Side-chain changes in a minibinder against a Nitrospirota PilZ domain-containing protein

The starting design is a 76-residue minibinder that lays one strand and one helix against a PilZ domain-containing protein from Nitrospirota.

Target: MKNQRKHERVHVQFRSHFSMKGKMLAGDGDLTDLSPGGCRILSPVQVLVGAEVELCIFPGDSANPILIDGATVRWCRPNEFGLSFTKIRVPVQRQLTDVWRKLAKPA

Starting design: MPARSKVEGERLADGRVRVEISREIADEFVAELRKYFRVERSGDTVVLDARGMSDEEVRRARRDAYIAMLILRMAQ

Here is the predicted structure of the unmutated complex.
Amino acid sequence: MKNQRKHERVHVQFRSHFSMKGKMLAGDGDLTDLSPGGCRILSPVQVLVGAEVELCIFPGDSANPILIDGATVRWCRPNEFGLSFTKIRVPVQRQLTDVWRKLAKPA
Amino acid sequence: MPARSKVEGERLADGRVRVEISREIADEFVAELRKYFRVERSGDTVVLDARGMSDEEVRRARRDAYIAMLILRMAQ
């Protein structure tokens, strides 16, 4: 029961900052769906599928931002886009999974 | 969407970086940016003295300034 291999998305509303690698473009948006491997960002910034970004997630109450070195745009729509996390350091992956696990399994 | 911003950037021919910052966060964000750059501001347009800095160094400094701004806003 406690061995979780399933990565369901959790509905959240976290602040986020992203910047395009190799370009000067950056922006912020609301992060609304979170899993250990990806998320959805609500933002008016226009992105292209396949673009790579650096992502910072602000979970709020913990005050510890989560810095993801690389995420790839998998889909985009007006005012929203989806990311998969493609370059993440092991301690940061643990940090992210801990935040997700606490929200996915309220007592 | 009052807290959201679109922060675009362009490296100028002289090596300075021009950014567009939404008015909702501009005062707080510029205050944090001044820890890393000399900053000239005209309305929504901000010019960072990034001469001698690579694009990656500028990106990291802008990120760190943005993080600091959000931490301060959340603390209030």
């Amino acid at each position: 029961m406690k061995n979780q291999r399933k990565h369901e998305r959790v509905h959240v509303q976290f602040r986020s900052h992203f910047s395009m690698k190799g370009k000067m473009l950056a922006g912020d948006g609301d992060l609304t769906d979170l899993s250990p491997g990806g998320c959805r960002i609500l933002s008016p910034v226009q992105v292209l599928v396949g673009a790579e970004v650096e992502l910072c997630i602000f979970p709020g109450d913990s005050a510890n931002p989560i810095l993801i070195d690389g995420a790839t745009v998998r889909w985009c729509r007006p005012n929203e886009f989806g990311l998969s996390f493609t370059k993440i350091r092991v301690p940061v992956q643990r940090q992210l999974t801990d935040v997700w696990r606490k929200l996915a399994k309220p007592a | 969407m009052p807290a959201r911003s679109k922060v675009e950037g362009e490296r100028l021919a002289d090596g300075r970086v021009r950014v567009e910052i939404s008015r909702e966060i501009a005062d707080e964000f510029v205050a944090e940016l001044r820890k890393y750059f000399r900053v000239e501001r005209s309305g929504d347009t901000v010019v960072l003295d990034a001469r001698g800095m690579s694009d990656e160094e500028v990106r990291r400094a802008r990120r760190d300034a943005y993080i600091a701004m959000l931490i301060l806003r959340m603390a209030q």

Residues belong to the binder unless marked as the target's. Strand 1 pairs with a target strand through backbone hydrogen bonds from Ser5 to target Asp28 and from Val7 to target Ala26. On helix 2, Arg59 and Arg63 form salt bridges with target Glu54, Tyr66 lies against target His17 and Asp28, and Ile67, Leu70 and Met74 cover target Phe58. Val17, Asp55 and Val58 surround target Met24.

Each round modifies the template, the best design so far. Every structure and outcome reflects a computed view of the interface, not a laboratory measurement.

Round 1. Incorporating Arg4→Asp + Val7→Phe + Tyr66→Ser is predicted to leave affinity about the same. Asp4 forms a salt bridge with target Arg15, and Phe7 extends its packing to target His17 and Gly27. Ser66 keeps contact with target His17 but loses the tyrosine's hydrogen bond to target Asp28. Gains and losses may cancel, and the template stands.

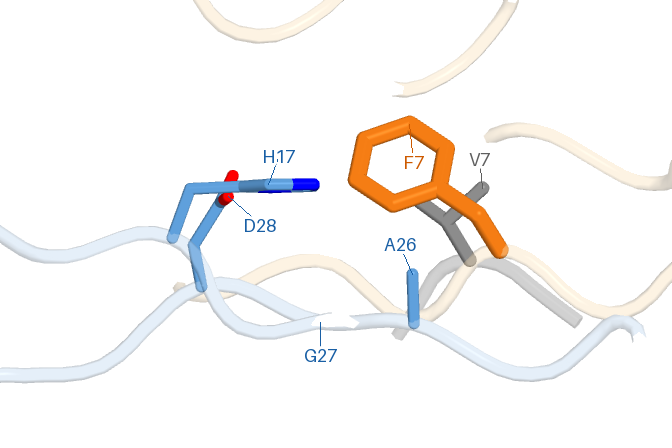
Val7→Phe beside target His17, Ala26, Gly27 and Asp28, with the old side chain gray, the new one orange and target residues blue. Each close-up shows one of several predicted models, with close polar atoms joined by dashes; the text follows the consensus of the predictions, so the two can differ.

Round 2. Against the target, Val7→Ile + Glu10→Val + Arg59→Tyr makes for a far worse predicted binder. No reliable placement emerges, so new contacts cannot be read. Tyrosine cannot reproduce the salt bridge from Arg59 to target Glu54, a plausible cost, although the two changes in strand 1 may contribute.

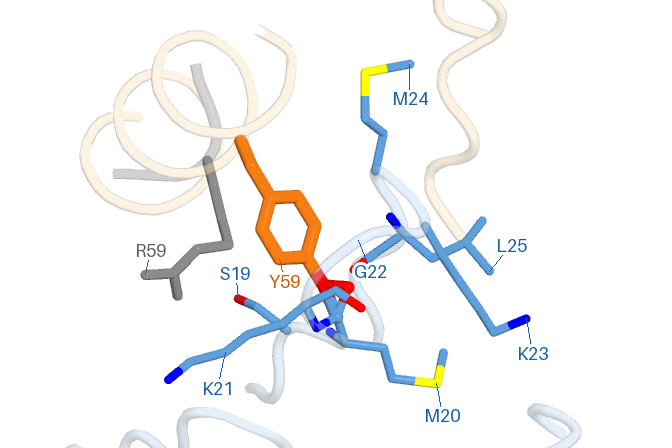
Arg59→Tyr with the target stretch from Ser19 to Leu25.

Round 3. With Arg62→Met in place, the target is expected to be engaged better than by the template. The arginine's hydrogen bond to the backbone of target Met24 disappears, and methionine makes no consistent contact. Arg59 gains packing against target Lys21, while Val7 loses its packing against target Ala26. The contacts do not readily explain the gain; an uncharged side chain may better suit the nonpolar surroundings of target Met24. This design becomes the template.

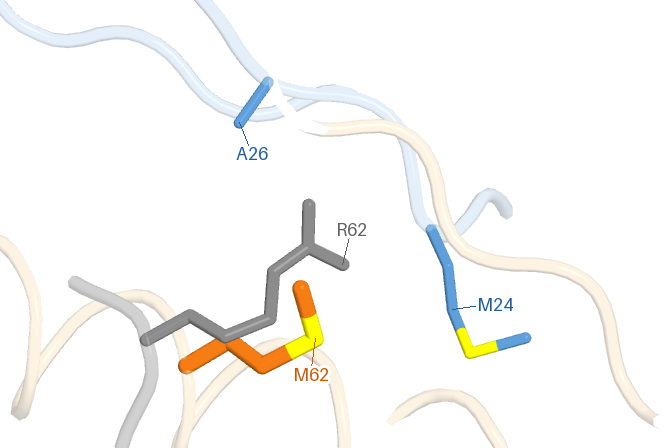
Arg62→Met near target Met24 and Ala26.

Round 4. Incorporating Val7→Met + Tyr66→His is predicted to boost affinity greatly. Met7 keeps the strand pairing and restores packing against target Ala26. His66 hydrogen-bonds to target His17, where tyrosine bonded to target Asp28, and rests against target Gly27; the smaller ring may fit closer to the sheet. Elsewhere, the Pro2 backbone bonds to target Arg15 and Arg4 meets target Leu42. Neither change can be credited alone, and both are carried forward.

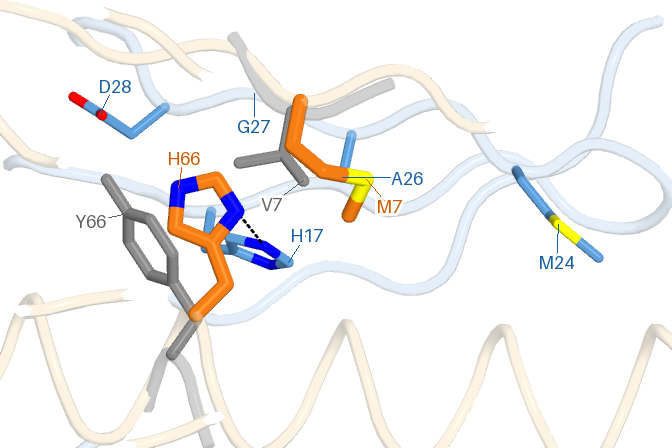
Tyr66→His + Val7→Met with target His17, Met24, Ala26, Gly27 and Asp28.

Round 5. Pro2→Ser + Lys6→Ser makes for a worse binder in the prediction. In the N-terminal loop, Ser2 loses the backbone bond to target Arg15. On strand 1, serine is too short to reproduce the packing of lysine against target Leu25 and Val45. This round alone cannot separate the two losses.

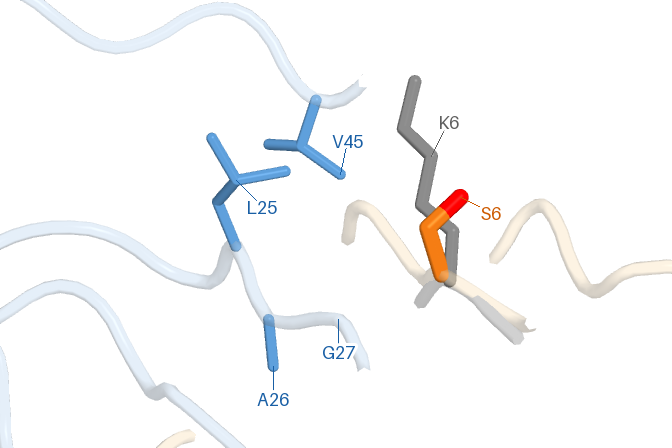
Lys6→Ser beside target Leu25, Ala26, Gly27 and Val45.

Round 6. With Met7→Phe + Leu70→Gly + Met74→His in place, modelled engagement is far worse than the template's. Phe7 preserves the contacts with target Ala26, but Gly70 gives up packing against target His17 and Asp28, and His74 holds target Phe58 while losing target Arg15. Glycine could both leave a cavity and destabilize helix 2, though its effect is not isolated.

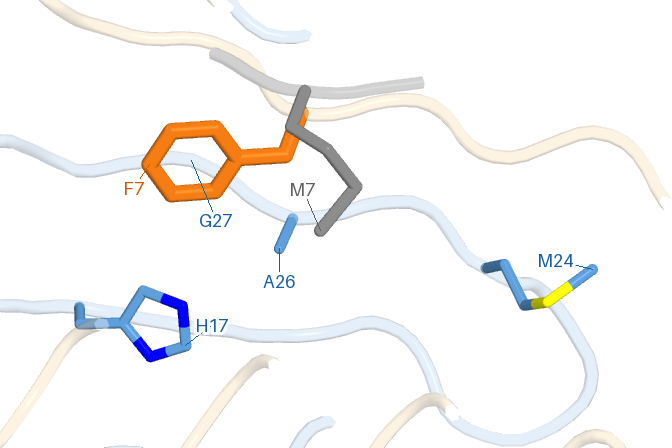
Met7→Phe with target His17, Met24, Ala26 and Gly27.

Round 7. Incorporating Ile71→Arg is predicted to reduce affinity sharply. Arginine still lies against target Phe58 and also reaches target Pro65, but the N-terminal loop loses its contacts with target Arg15, Asp30 and Leu42. A charge is probably ill suited to this hydrophobic patch, even when the side chain touches more of it.

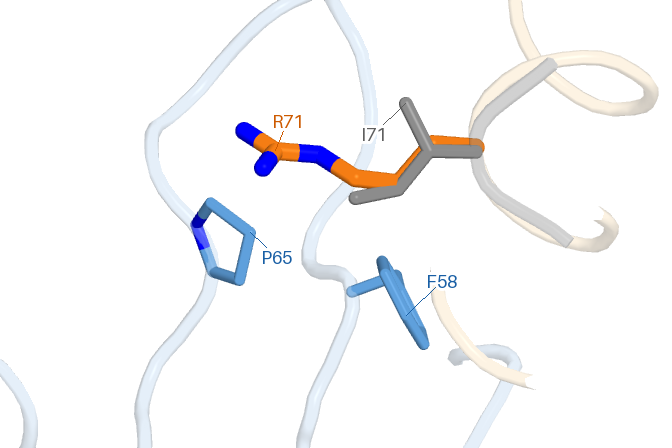
Ile71→Arg against target Phe58 and Pro65.

Round 8. Against the target, Pro2→Ser + Arg23→Pro makes for a worse predicted binder. Ser2 again lacks the backbone bond to target Arg15, and Arg63 loses packing against target Ser19. Loop position 23 has no lasting contact with the target before or after, so any effect of proline there is presumably indirect.

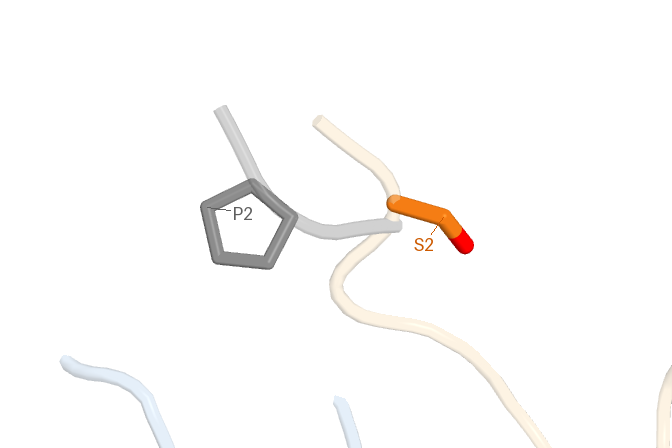
Pro2→Ser, with the old binder laid onto the new pose and no target residue close enough to draw.

Round 9. With Lys6→Ser alone in place, the target is expected to be engaged about as well as by the template, which is retained. The lysine's packing against target Leu25 and Val45 fades at no evident cost. By inference, Pro2→Ser is the likelier cause of the decline in round 5, and perhaps in round 8.

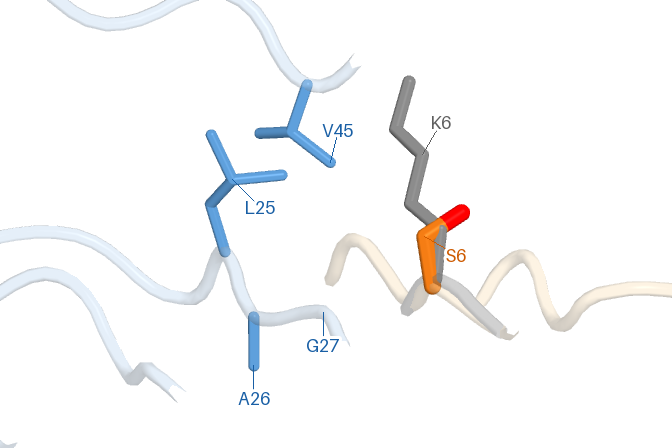
Lys6→Ser with target Leu25, Ala26, Gly27 and Val45.

Round 10. Incorporating Ala3→Lys is predicted to reduce affinity. Both side chains only graze target Arg15 and Asp28, so the contacts do not explain the result. An added positive charge near target Arg15 may be unfavorable.

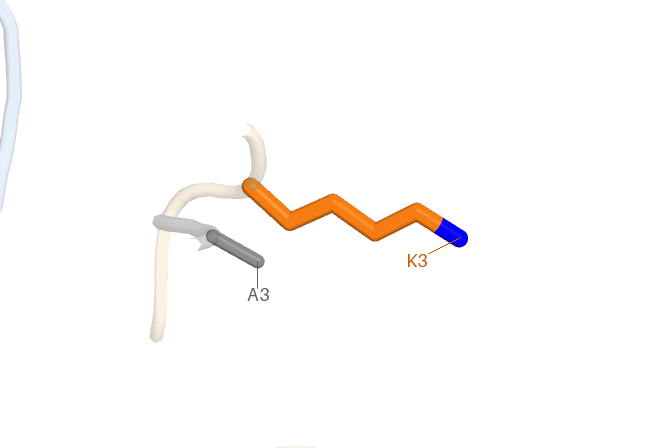
Ala3→Lys, with no target residue close enough to draw.

Round 11. Met7→Val + Glu8→Leu + Glu24→Asn makes for a better predicted binder. Val7 keeps the backbone bond and packing with target Ala26, and loop position 24 stays clear of the interface. Leu8 lies against target Leu25, as glutamate did, but offers it a nonpolar partner, a plausible though unisolated source of the gain. Arg59 adds contact with target Met24. The Pro2 bond to target Arg15 is lost, suggesting that it is not essential. All three changes enter the template.

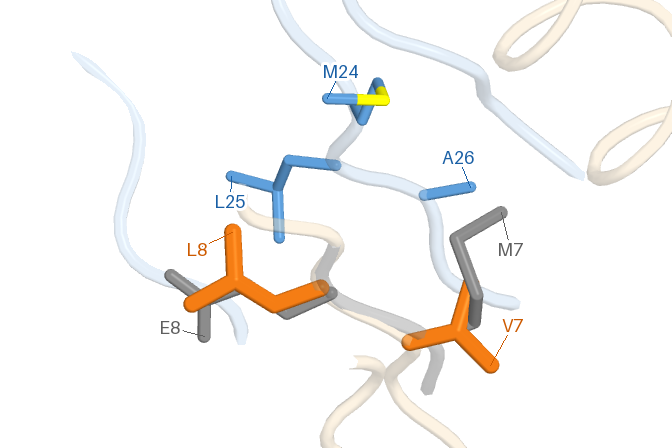
Met7→Val + Glu8→Leu along target Met24, Leu25 and Ala26.

Round 12. With Pro2→Asp + Ala3→Asp + Met74→Arg in place, computed engagement roughly matches the template's. Asp2 finds no regular partner, while Asp3 gains a salt bridge and a backbone bond with target Arg15. Arg74 stays against target Phe58 and bonds to the backbone of target Asp61 and Ala63. Lost packing against target Arg15 and a lost Ser5 bond to target Asp28 may offset these additions, which are not kept.

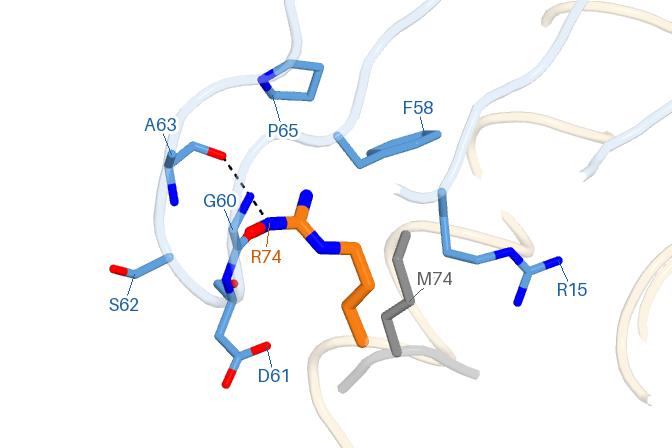
Met74→Arg with target Arg15, Phe58, Asp61, Ala63 and neighboring residues.

Round 13. Incorporating Arg4→Ser + Ile71→Met is not expected to alter affinity appreciably, and the template stands. Ser4 gives up packing against target Leu42, while Met71 keeps target Phe58 and adds target Pro65. Arginine touched the same pair in round 7, which suggests that nonpolar character matters more than reach at position 71.

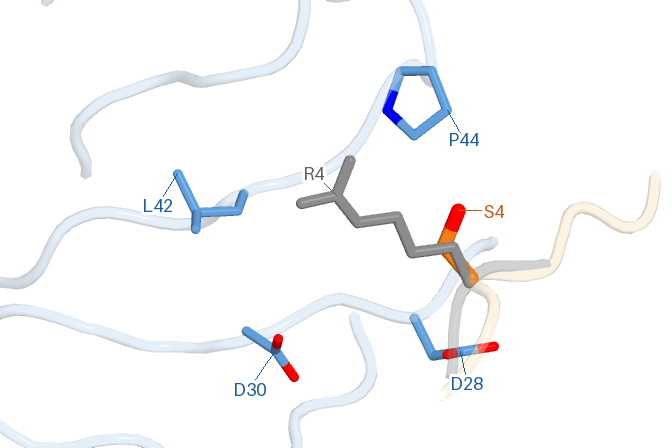
Arg4→Ser near target Asp28, Asp30, Leu42 and Pro44.

Round 14. Against the target, Asp55→Ile makes for an essentially unchanged binder in the prediction and is not adopted. Isoleucine on helix 2 settles against target Met24, which the template's aspartate only brushes. However, Arg59 loses that same contact and Val7 loses packing against target Ala26, possibly cancelling the benefit.

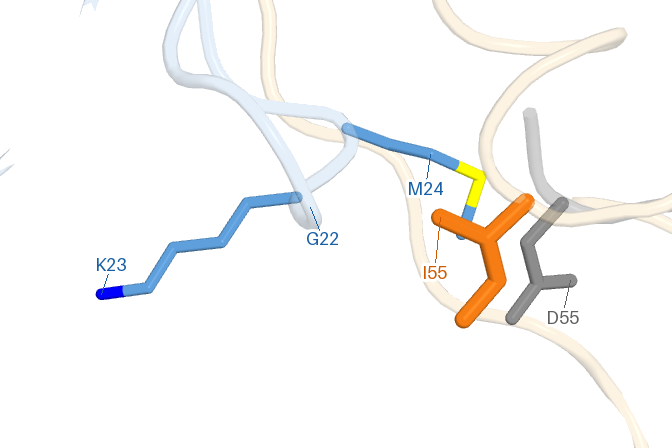
Asp55→Ile beside target Gly22, Lys23 and Met24.

Round 15. With Val17→Met + Asp55→Thr in place, the target is predicted to be engaged less well than by the template. Met17 on strand 2 retains contact with target Met24, and Thr55 joins it. Meanwhile, Ser5 loses a bond to target Asp28, and Val7 and Arg63 lose packing against target Ala26 and Ser19, respectively. Extra bulk around target Met24 may displace the neighboring interface.

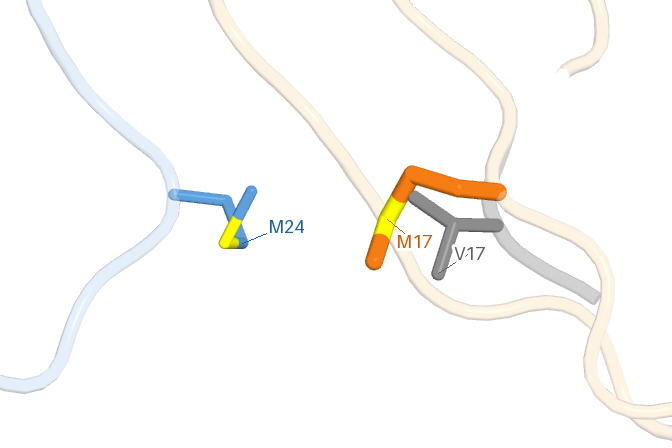
Val17→Met against target Met24.

Round 16. Incorporating Ser5→Asp + Arg11→Ile + Arg63→Thr is predicted to reduce affinity greatly. Asp5 keeps the strand pairing but replaces serine's side-chain hydrogen bond with a like charge beside target Asp28. Thr63 bonds to target Ser19 but forfeits the salt bridge with target Glu54. Ile11 gains contact with target Met24 as Val17 loses it. Either electrostatic penalty could contribute.

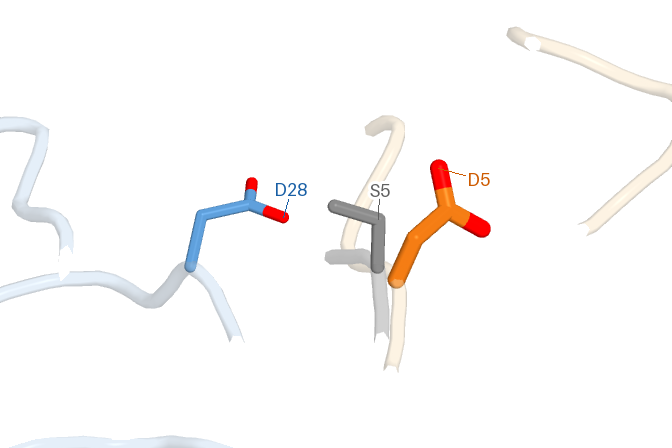
Ser5→Asp beside target Asp28.

Round 17. Lys6→Val + Val17→Phe + Met62→Ile makes for a far worse predicted binder. Val6 only skims target Leu25 and Val45, though a similar loss was tolerated in round 9. Positions 17 and 62 both touch target Met24 before and after, while Val7 loses packing against target Ala26. These contacts hardly account for so large a decline; a bulky ring and a β-branched helix residue may fit poorly around target Met24.

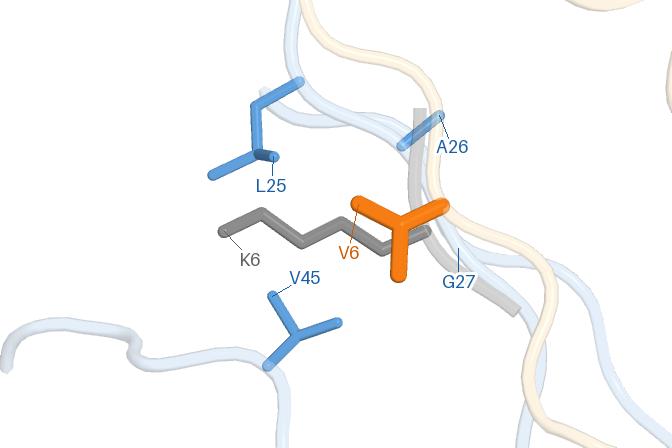
Lys6→Val with target Leu25, Ala26, Gly27 and Val45.

The best design overall is the template from round 11, which differs from the start by Glu8→Leu + Glu24→Asn + Arg62→Met + Tyr66→His. It is predicted to bind far better than the starting design, and its interface is modelled with confidence.

Final design: MPARSKVLGERLADGRVRVEISRNIADEFVAELRKYFRVERSGDTVVLDARGMSDEEVRRAMRDAHIAMLILRMAQ

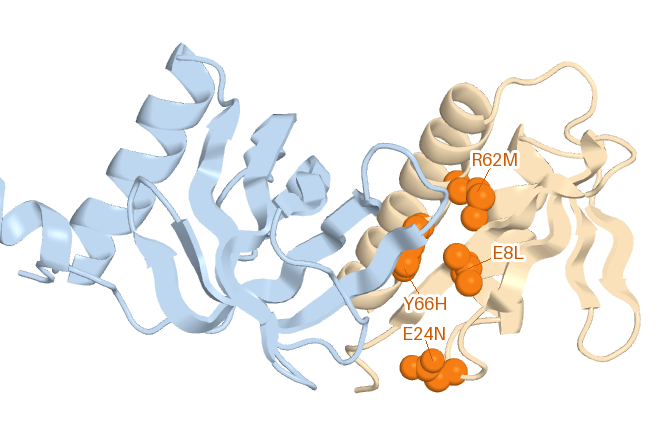
The final complex, with the target pale blue, the binder pale orange and side chains that differ from the start as orange spheres.

The predictions favor a binder whose strand pairs through the backbone of Ser5, Val7 and Gly9 with target Asp28, Ala26 and Met24. The preferred designs carry a small, neutral hydrogen-bonding residue at position 5, valine or methionine at 7, and leucine at 8 against target Leu25. Around target Met24, they favor valines at 17 and 58 and methionine over arginine at 62. Along the helix, they keep Arg59 and Arg63 opposite target Glu54, His66 and Leu70 against target His17, and nonpolar residues at 67 and 71 over target Phe58. Positions 4, 6, 55 and 74 appear more tolerant.

The predictions most directly disfavor arginine at 71 and lysine at 3. With less certainty, because these changes came in combinations, they also argue against serine at 2, an acid at 5, larger residues at 17, glycine at 70, and removing either arginine that faces target Glu54.